# Editing a nanobody against a nucleotidyltransferase domain protein

The target is a nucleotidyltransferase domain protein from *Campylobacter hominis*.

Target sequence: MDNVILPKNTQKELIDIIVKFNPKEIWIFGSFAKGEAKFSSDIDLFIVQKKNCIISHKAVILLRKELNEFGKKYGLEIDVFYDTKKGIKNKILHNDEFYISVFSNAAKIYDTKSSSLSEILKQNSFFHKIWLKFYNFFKTLKEKICKT

Starting nanobody, numbered sequentially along the chain: DVQLVESGGGLVQPGGSLRLSCAASGRTASIYEMGWFRQAPGKAREFVVAIDRDGRTKDAVSLEGRFTISRDNAKNTVYLQINSLRPEDTAVYYCASLSMPPLFINKRPGFYAYWGQGTLVTVSS

Predicted structure:
Amino acid sequence: MDNVILPKNTQKELIDIIVKFNPKEIWIFGSFAKGEAKFSSDIDLFIVQKKNCIISHKAVILLRKELNEFGKKYGLEIDVFYDTKKGIKNKILHNDEFYISVFSNAAKIYDTKSSSLSEILKQNSFFHKIWLKFYNFFKTLKEKICKT
Amino acid sequence: DVQLVESGGGLVQPGGSLRLSCAASGRTASIYEMGWFRQAPGKAREFVVAIDRDGRTKDAVSLEGRFTISRDNAKNTVYLQINSLRPEDTAVYYCASLSMPPLFINKRPGFYAYWGQGTLVTVSS
Repeated sequence: MDNVILPKNTQKELIDIIVKFNPKEIWIFGSFAKGEAKFSSDIDLFIVQKKNCIISHKAVILLRKELNEFGKKYGLEIDVFYDTKKGIKNKILHNDEFYISVFSNAAKIYDTKSSSLSEILKQNSFFHKIWLKFYNFFKTLKEKICKT
Repeated sequence: DVQLVESGGGLVQPGGSLRLSCAASGRTASIYEMGWFRQAPGKAREFVVAIDRDGRTKDAVSLEGRFTISRDNAKNTVYLQINSLRPEDTAVYYCASLSMPPLFINKRPGFYAYWGQGTLVTVSS
């Protein structure tokens, strides 16, 4: 499988599990998003929560269970993070190195505003380019302020 | 920002026990998970054990349950209890904290934002 985020049916199954918990967006990052995945690679996911929707403790427990079952089925370990878009934006604006690293090479695989997952996957490099523009703009701004 | 300071390292005989401490200061409300990692000479930094905000813990299976994490929220401190020490446990032990909300306890050091300076544990007769 060349430069594949995930096999189509496997990715659909993963998305179907997560969308039951009403996410705004789902992103893959790390080795799978970069096309560098190996047999032992973890799937790295970032779930963007809807604006006023903090995932409940009950929902977190159930999502853990379903993703553990998915991981066992495919022999994969899964790492998952979640935050609101506001939280992500705030972390990036304050130069949080790990949030910036996550989204520097992430691929969006689901958006509630989209009816086609294949169209989202085809646009992954586009969203990456948009992200790099925001990253470079804020980095440049900070350097001007701090370096006078 | 979060500052982490480890203490409690030293020289121990095989079969002995040691307790490490990691005190957190600064923006401790932003900490979602705290963990212990170790690095032996010439080896990659490896996961030992971690604890999340809910008190759930996860340890490295290869360490056979000899490593236990606990937390004192009033002191913003986590502890690593190391039992039945072996020469292969000789390493610099690092405390680290994670600032992203995780669904699962994370074992990979690349996800941990803040690190202490490390404390050396040496196991020799």

Nothing here was measured in a laboratory: every structure and outcome is a computed prediction.

## Trial 1: P102S

With P102S in the binder's CDR3 loop, the design ranks higher than the start. Serine lies against target F81, as proline did. Elsewhere, binder S99 gains a hydrogen bond to target K91 and binder F104 reaches target I78, while binder M100 and A113 lose hydrophobic contacts. Removing the proline ring may let the loop settle more comfortably. This design becomes the template, the running best on which further edits are made.

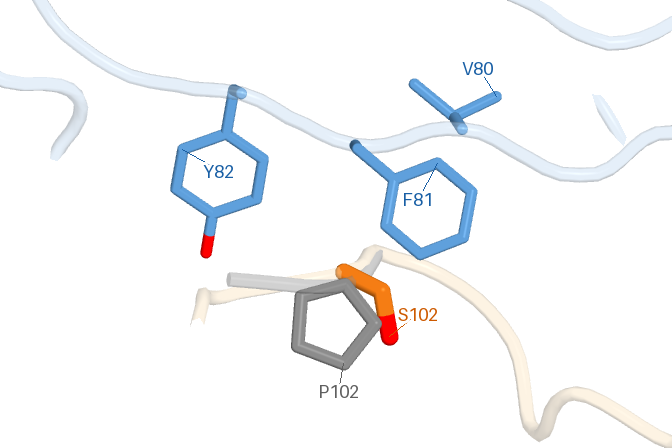
P102S beside target V80, F81 and Y82, with the old side chain gray, the new one orange and target residues blue. Each close-up shows one of several predicted models, with close polar atoms joined by dashes; the text follows the consensus of the predictions, so the two can differ.

## Trial 2: R56N + S102P + N106T

The combination R56N + S102P + N106T ranks lower than the template. In CDR2, asparagine only grazes target R64, against which R56 rested. T106 makes marginal contact with target D79 and F81, and restoring proline comes with the loss of both contacts gained in trial 1. Undoing a helpful edit probably contributes, but the three effects cannot be separated.

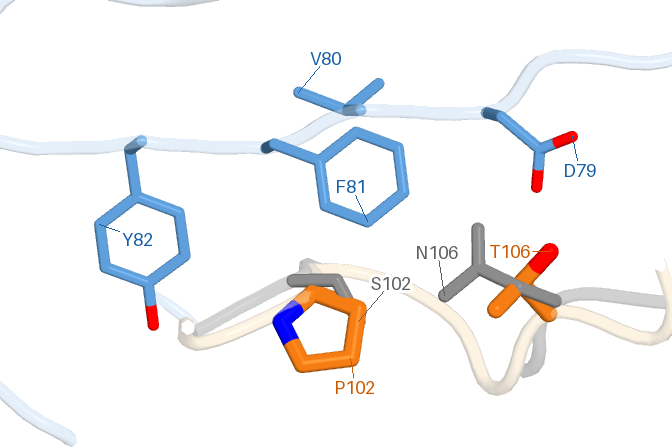
S102P and N106T near target D79, V80, F81 and Y82.

## Trial 3: F104L

F104L is predicted to be damaging. Phenylalanine spans target R64, L67, N68, I78 and V80, whereas leucine keeps only R64 and I78. Binder S99 also loses its hydrogen bonds to target K91, and new salt bridges elsewhere do not compensate. The patch between the target's helix and strand seems to need the breadth of an aromatic ring, so F104 stays.

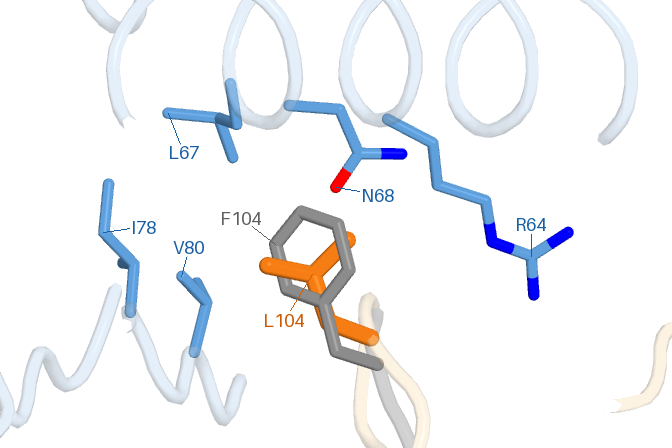
F104L among target R64, L67, N68, I78 and V80.

## Trial 4: R56D + P101M + F104Q

Together, R56D + P101M + F104Q rank far lower. Aspartate might seem a natural partner for target R64, but it finds no stable contact. M101 preserves the backbone hydrogen bond to target Y82. Q104 abandons most of the phenylalanine's patch, instead touching target D79 and hydrogen bonding to the backbone of V80. Given trial 3, losing the ring is a likely contributor, and the template stands.

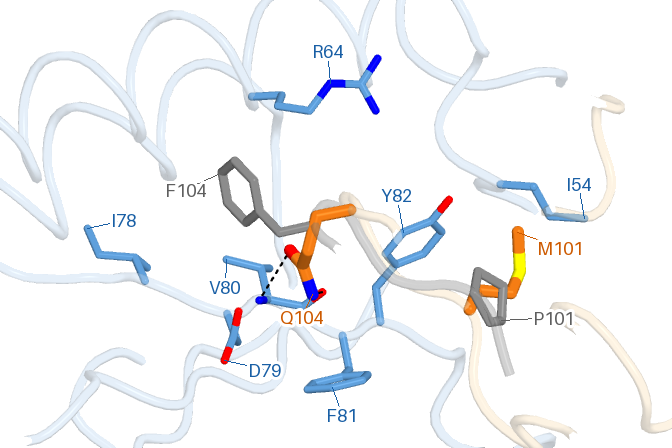
F104Q and P101M with target R64, I78, D79, V80, F81 and Y82.

## Trial 5: R56N

On its own, R56N ranks lower. The edit removes a positive charge beside target R64, which should ease repulsion, but the shorter side chain scarcely reaches that residue. Arginines can stack despite their like charges, and here the contact apparently outweighs the electrostatic cost. R56 is kept.

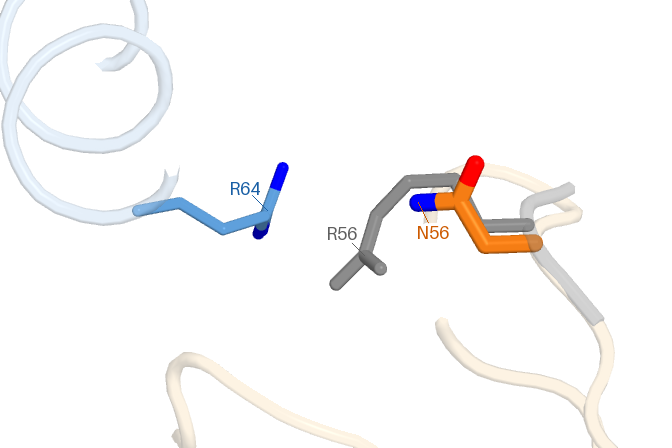
R56N next to target R64.

## Trial 6: F111H

F111H, in CDR3, is predicted to be tolerated. Histidine retains contact with target D79, F81 and F98 but loses F29, and binder R108 loses its salt bridge to target D42. A smaller, more polar ring seems adequate here. With no gain, the template keeps phenylalanine.

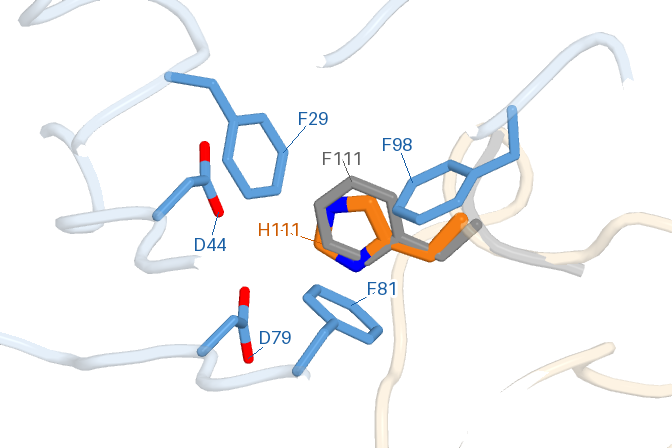
F111H among target F29, D44, D79, F81 and F98.

## Trial 7: M100Q + N106T + R108K

The CDR3 edits M100Q + N106T + R108K are predicted to be advantageous. Glutamine meets the same target aromatics as methionine: F81, F98 and Y99. Lysine preserves arginine's salt bridges to target D42, D44 and D79, a cluster well suited to a positive charge. Threonine stays against target F81 and adds a hydrogen bond to D79. That bond could help, but no edit is isolated, and all three enter the template.

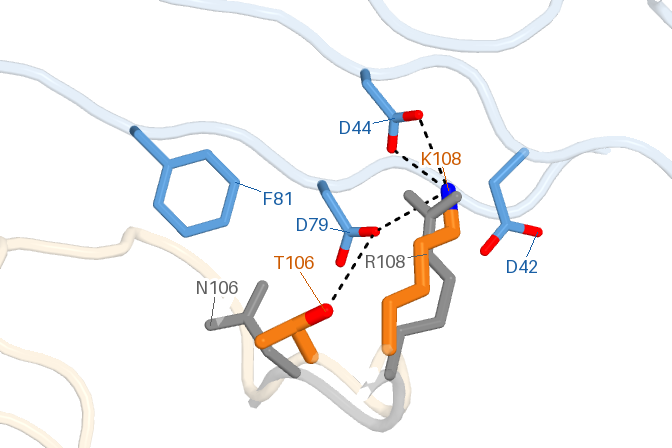
R108K and N106T beside target D42, D44, D79 and F81.

## Trial 8: L98Q + P101M + F111Y

L98Q + P101M + F111Y leaves the ranking about level. Binder position 98 only brushes target F81 with either side chain. M101 adds a backbone hydrogen bond to target Y82 and a contact with D83, while the Y111 hydroxyl can account for a new hydrogen bond to target D44. Meanwhile, binder S99 loses its bonds to target K91 and D96. Gains and losses may cancel, and the edits are not kept.

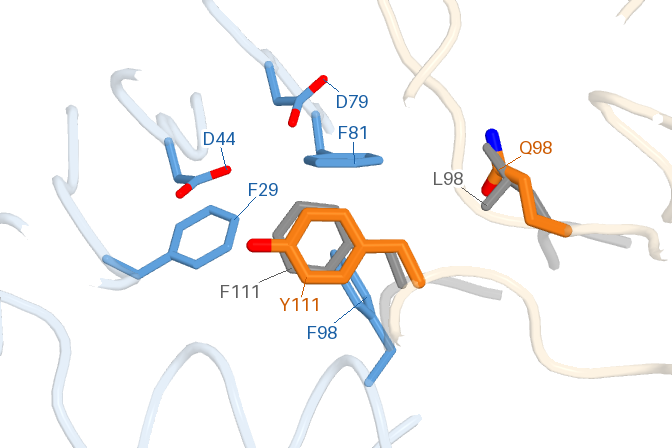
F111Y and L98Q with target F29, D44, D79, F81 and F98.

## Trial 9: Q100V + P101S

The pair Q100V + P101S ranks higher. Valine keeps the contacts with target F81, F98 and Y99 and adds F46, plausibly because a compact, nonpolar side chain suits this aromatic pocket. S101 rests against target Y82 and makes a backbone hydrogen bond that the template's proline lacked. Either change could explain the gain, and both join the template.

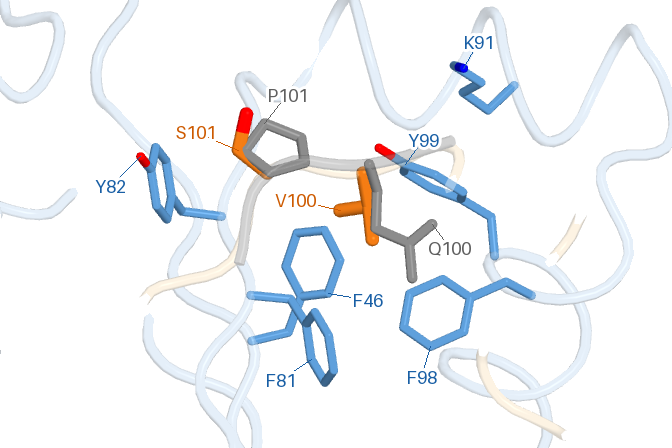
Q100V and P101S with target F46, F81, Y82, K91, F98 and Y99.

## Trial 10: S101F + F111M

S101F + F111M is predicted to be tolerated, and the template is unchanged. F101 interacts with target Y82 as serine does. M111 loses target D44 and D79 but still covers F29, F81 and F98, suggesting that a flexible hydrophobic chain can stand in for the ring.

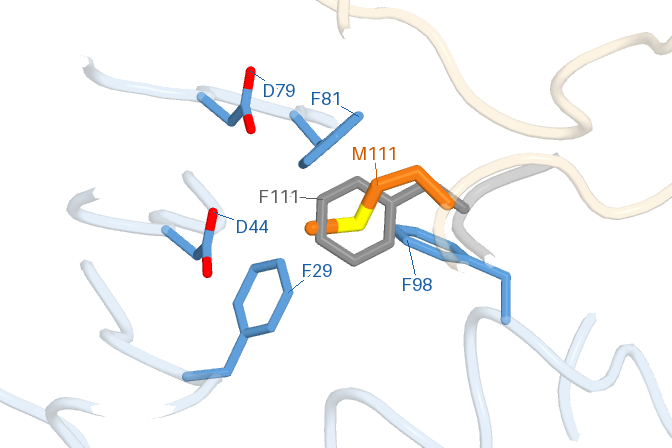
F111M among target F29, D44, D79, F81 and F98.

## Trial 11: R56N + S99T + I105V

With R56N + S99T + I105V, the design ranks lower. N56 again loses most of the contact with target R64. T99 keeps the backbone hydrogen bond to target K91 but loses the bond to D96, and V105 merely skims target D79. Because R56N is damaging alone, the other two edits need not be at fault. None is carried forward.

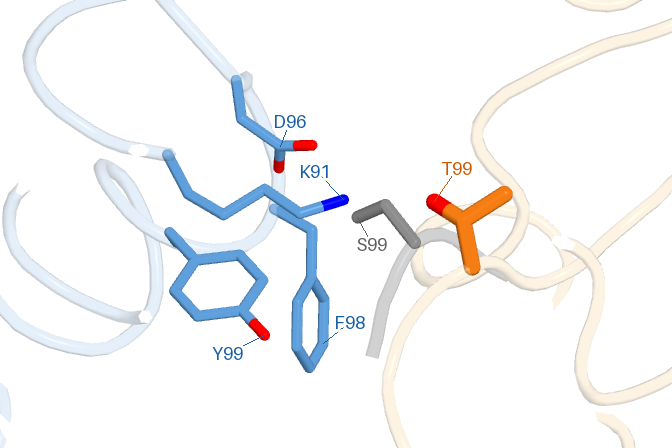
S99T near target K91, D96, F98 and Y99.

## Trial 12: D52R + L98V + S99G

D52R + L98V + S99G ranks far below the template. In CDR2, R52 places another positive charge near target R64, without the close contact that R56 makes. V98, like leucine, hardly meets target F81. Glycine loses both of serine's hydrogen bonds, to target K91 and D96, and may loosen the loop. Repulsion and lost anchoring could both contribute.

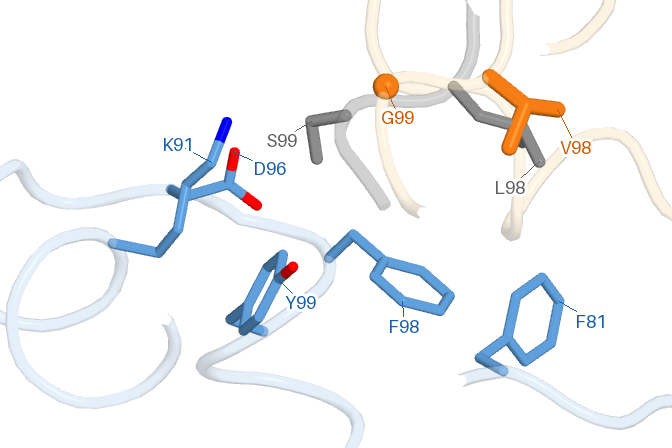
S99G and L98V with target F81, K91, D96, F98 and Y99.

## Trial 13: S101N + Y114I

The ranking holds steady with S101N + Y114I, and neither edit is adopted. N101 maintains the backbone hydrogen bond and contact with target Y82. At the end of CDR3, isoleucine gives up tyrosine's faint contacts with target K91 and D96, which apparently matter little.

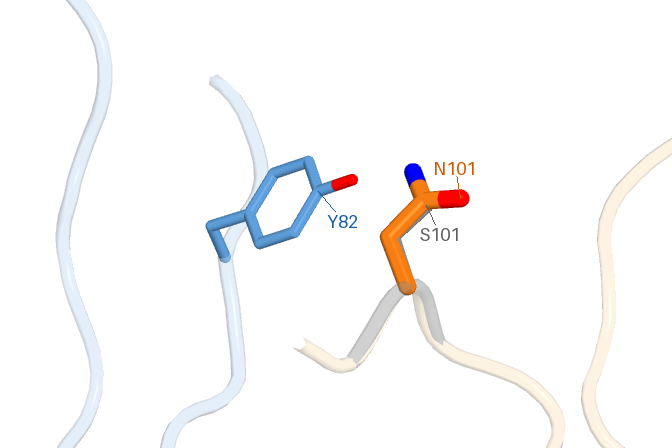
S101N beside target Y82.

## Trial 14: L98V + S99G + F111L

The set L98V + S99G + F111L is predicted to be damaging. V98 now sits against target F81 and L111 keeps most of phenylalanine's partners, but G99 again lacks the bonds to target K91 and D96. Glycine is the likeliest cause, although it is never tested alone. The drop is smaller than in trial 12, which hints that D52R carries its own cost. The template stands.

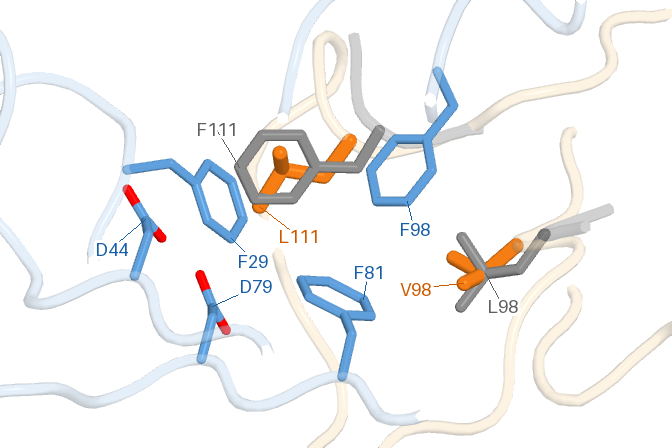
F111L and L98V with target F29, D44, D79, F81 and F98.

## Trial 15: S101L

S101L ranks about the same as the template, so serine remains. Leucine keeps the contact and backbone hydrogen bond with target Y82. Serine, phenylalanine, asparagine and leucine all fare similarly, as expected if this position works mainly through its main chain.

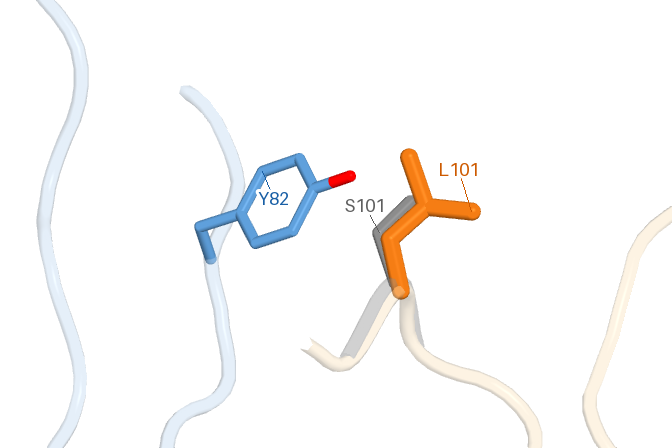
S101L beside target Y82.

## The resulting design

The best design is the template from trial 9, carrying M100V + P101S + P102S + N106T + R108K. It ranks far higher than the start, and its interface is predicted with confidence.

Final sequence: DVQLVESGGGLVQPGGSLRLSCAASGRTASIYEMGWFRQAPGKAREFVVAIDRDGRTKDAVSLEGRFTISRDNAKNTVYLQINSLRPEDTAVYYCASLSVSSLFITKKPGFYAYWGQGTLVTVSS

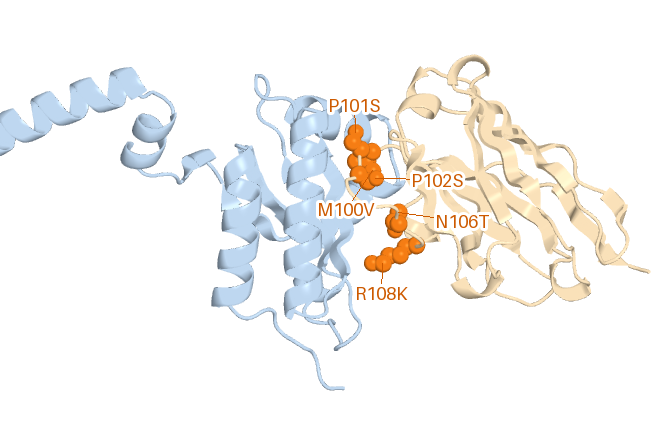
The final complex, with the target pale blue, the binder pale orange and side chains that differ from the start as orange spheres.

## What the target wants from a binder

The predictions favor a CDR3 that runs along the target's strand, with binder positions 101 and 103 making backbone hydrogen bonds to target Y82 and V80. Position 101 accepts varied side chains, while serine is preferred to proline at 102.

Hydrophobic side chains flank this pairing. Binder V100 occupies the pocket of target F46, F81, F98 and Y99. Binder L103, never edited, meets target V60, L63, V80 and Y82. Binder F104 covers target R64, L67, N68 and V80, and appears to need its large ring. Position 111, against target F29, F81 and F98, is more forgiving, accepting histidine and, alongside other edits, tyrosine or methionine.

Among the polar contacts, the favored designs keep a positive charge at binder 108 for target D42, D44 and D79, and serine at 99 for target K91 and D96. In CDR2, R56 lies against target R64, while D54 bonds to target H57 and R64.

The predictions argue most directly against shrinking F104 or shortening R56. On the weaker evidence of combined edits, they also disfavor glycine at 99 and arginine at 52.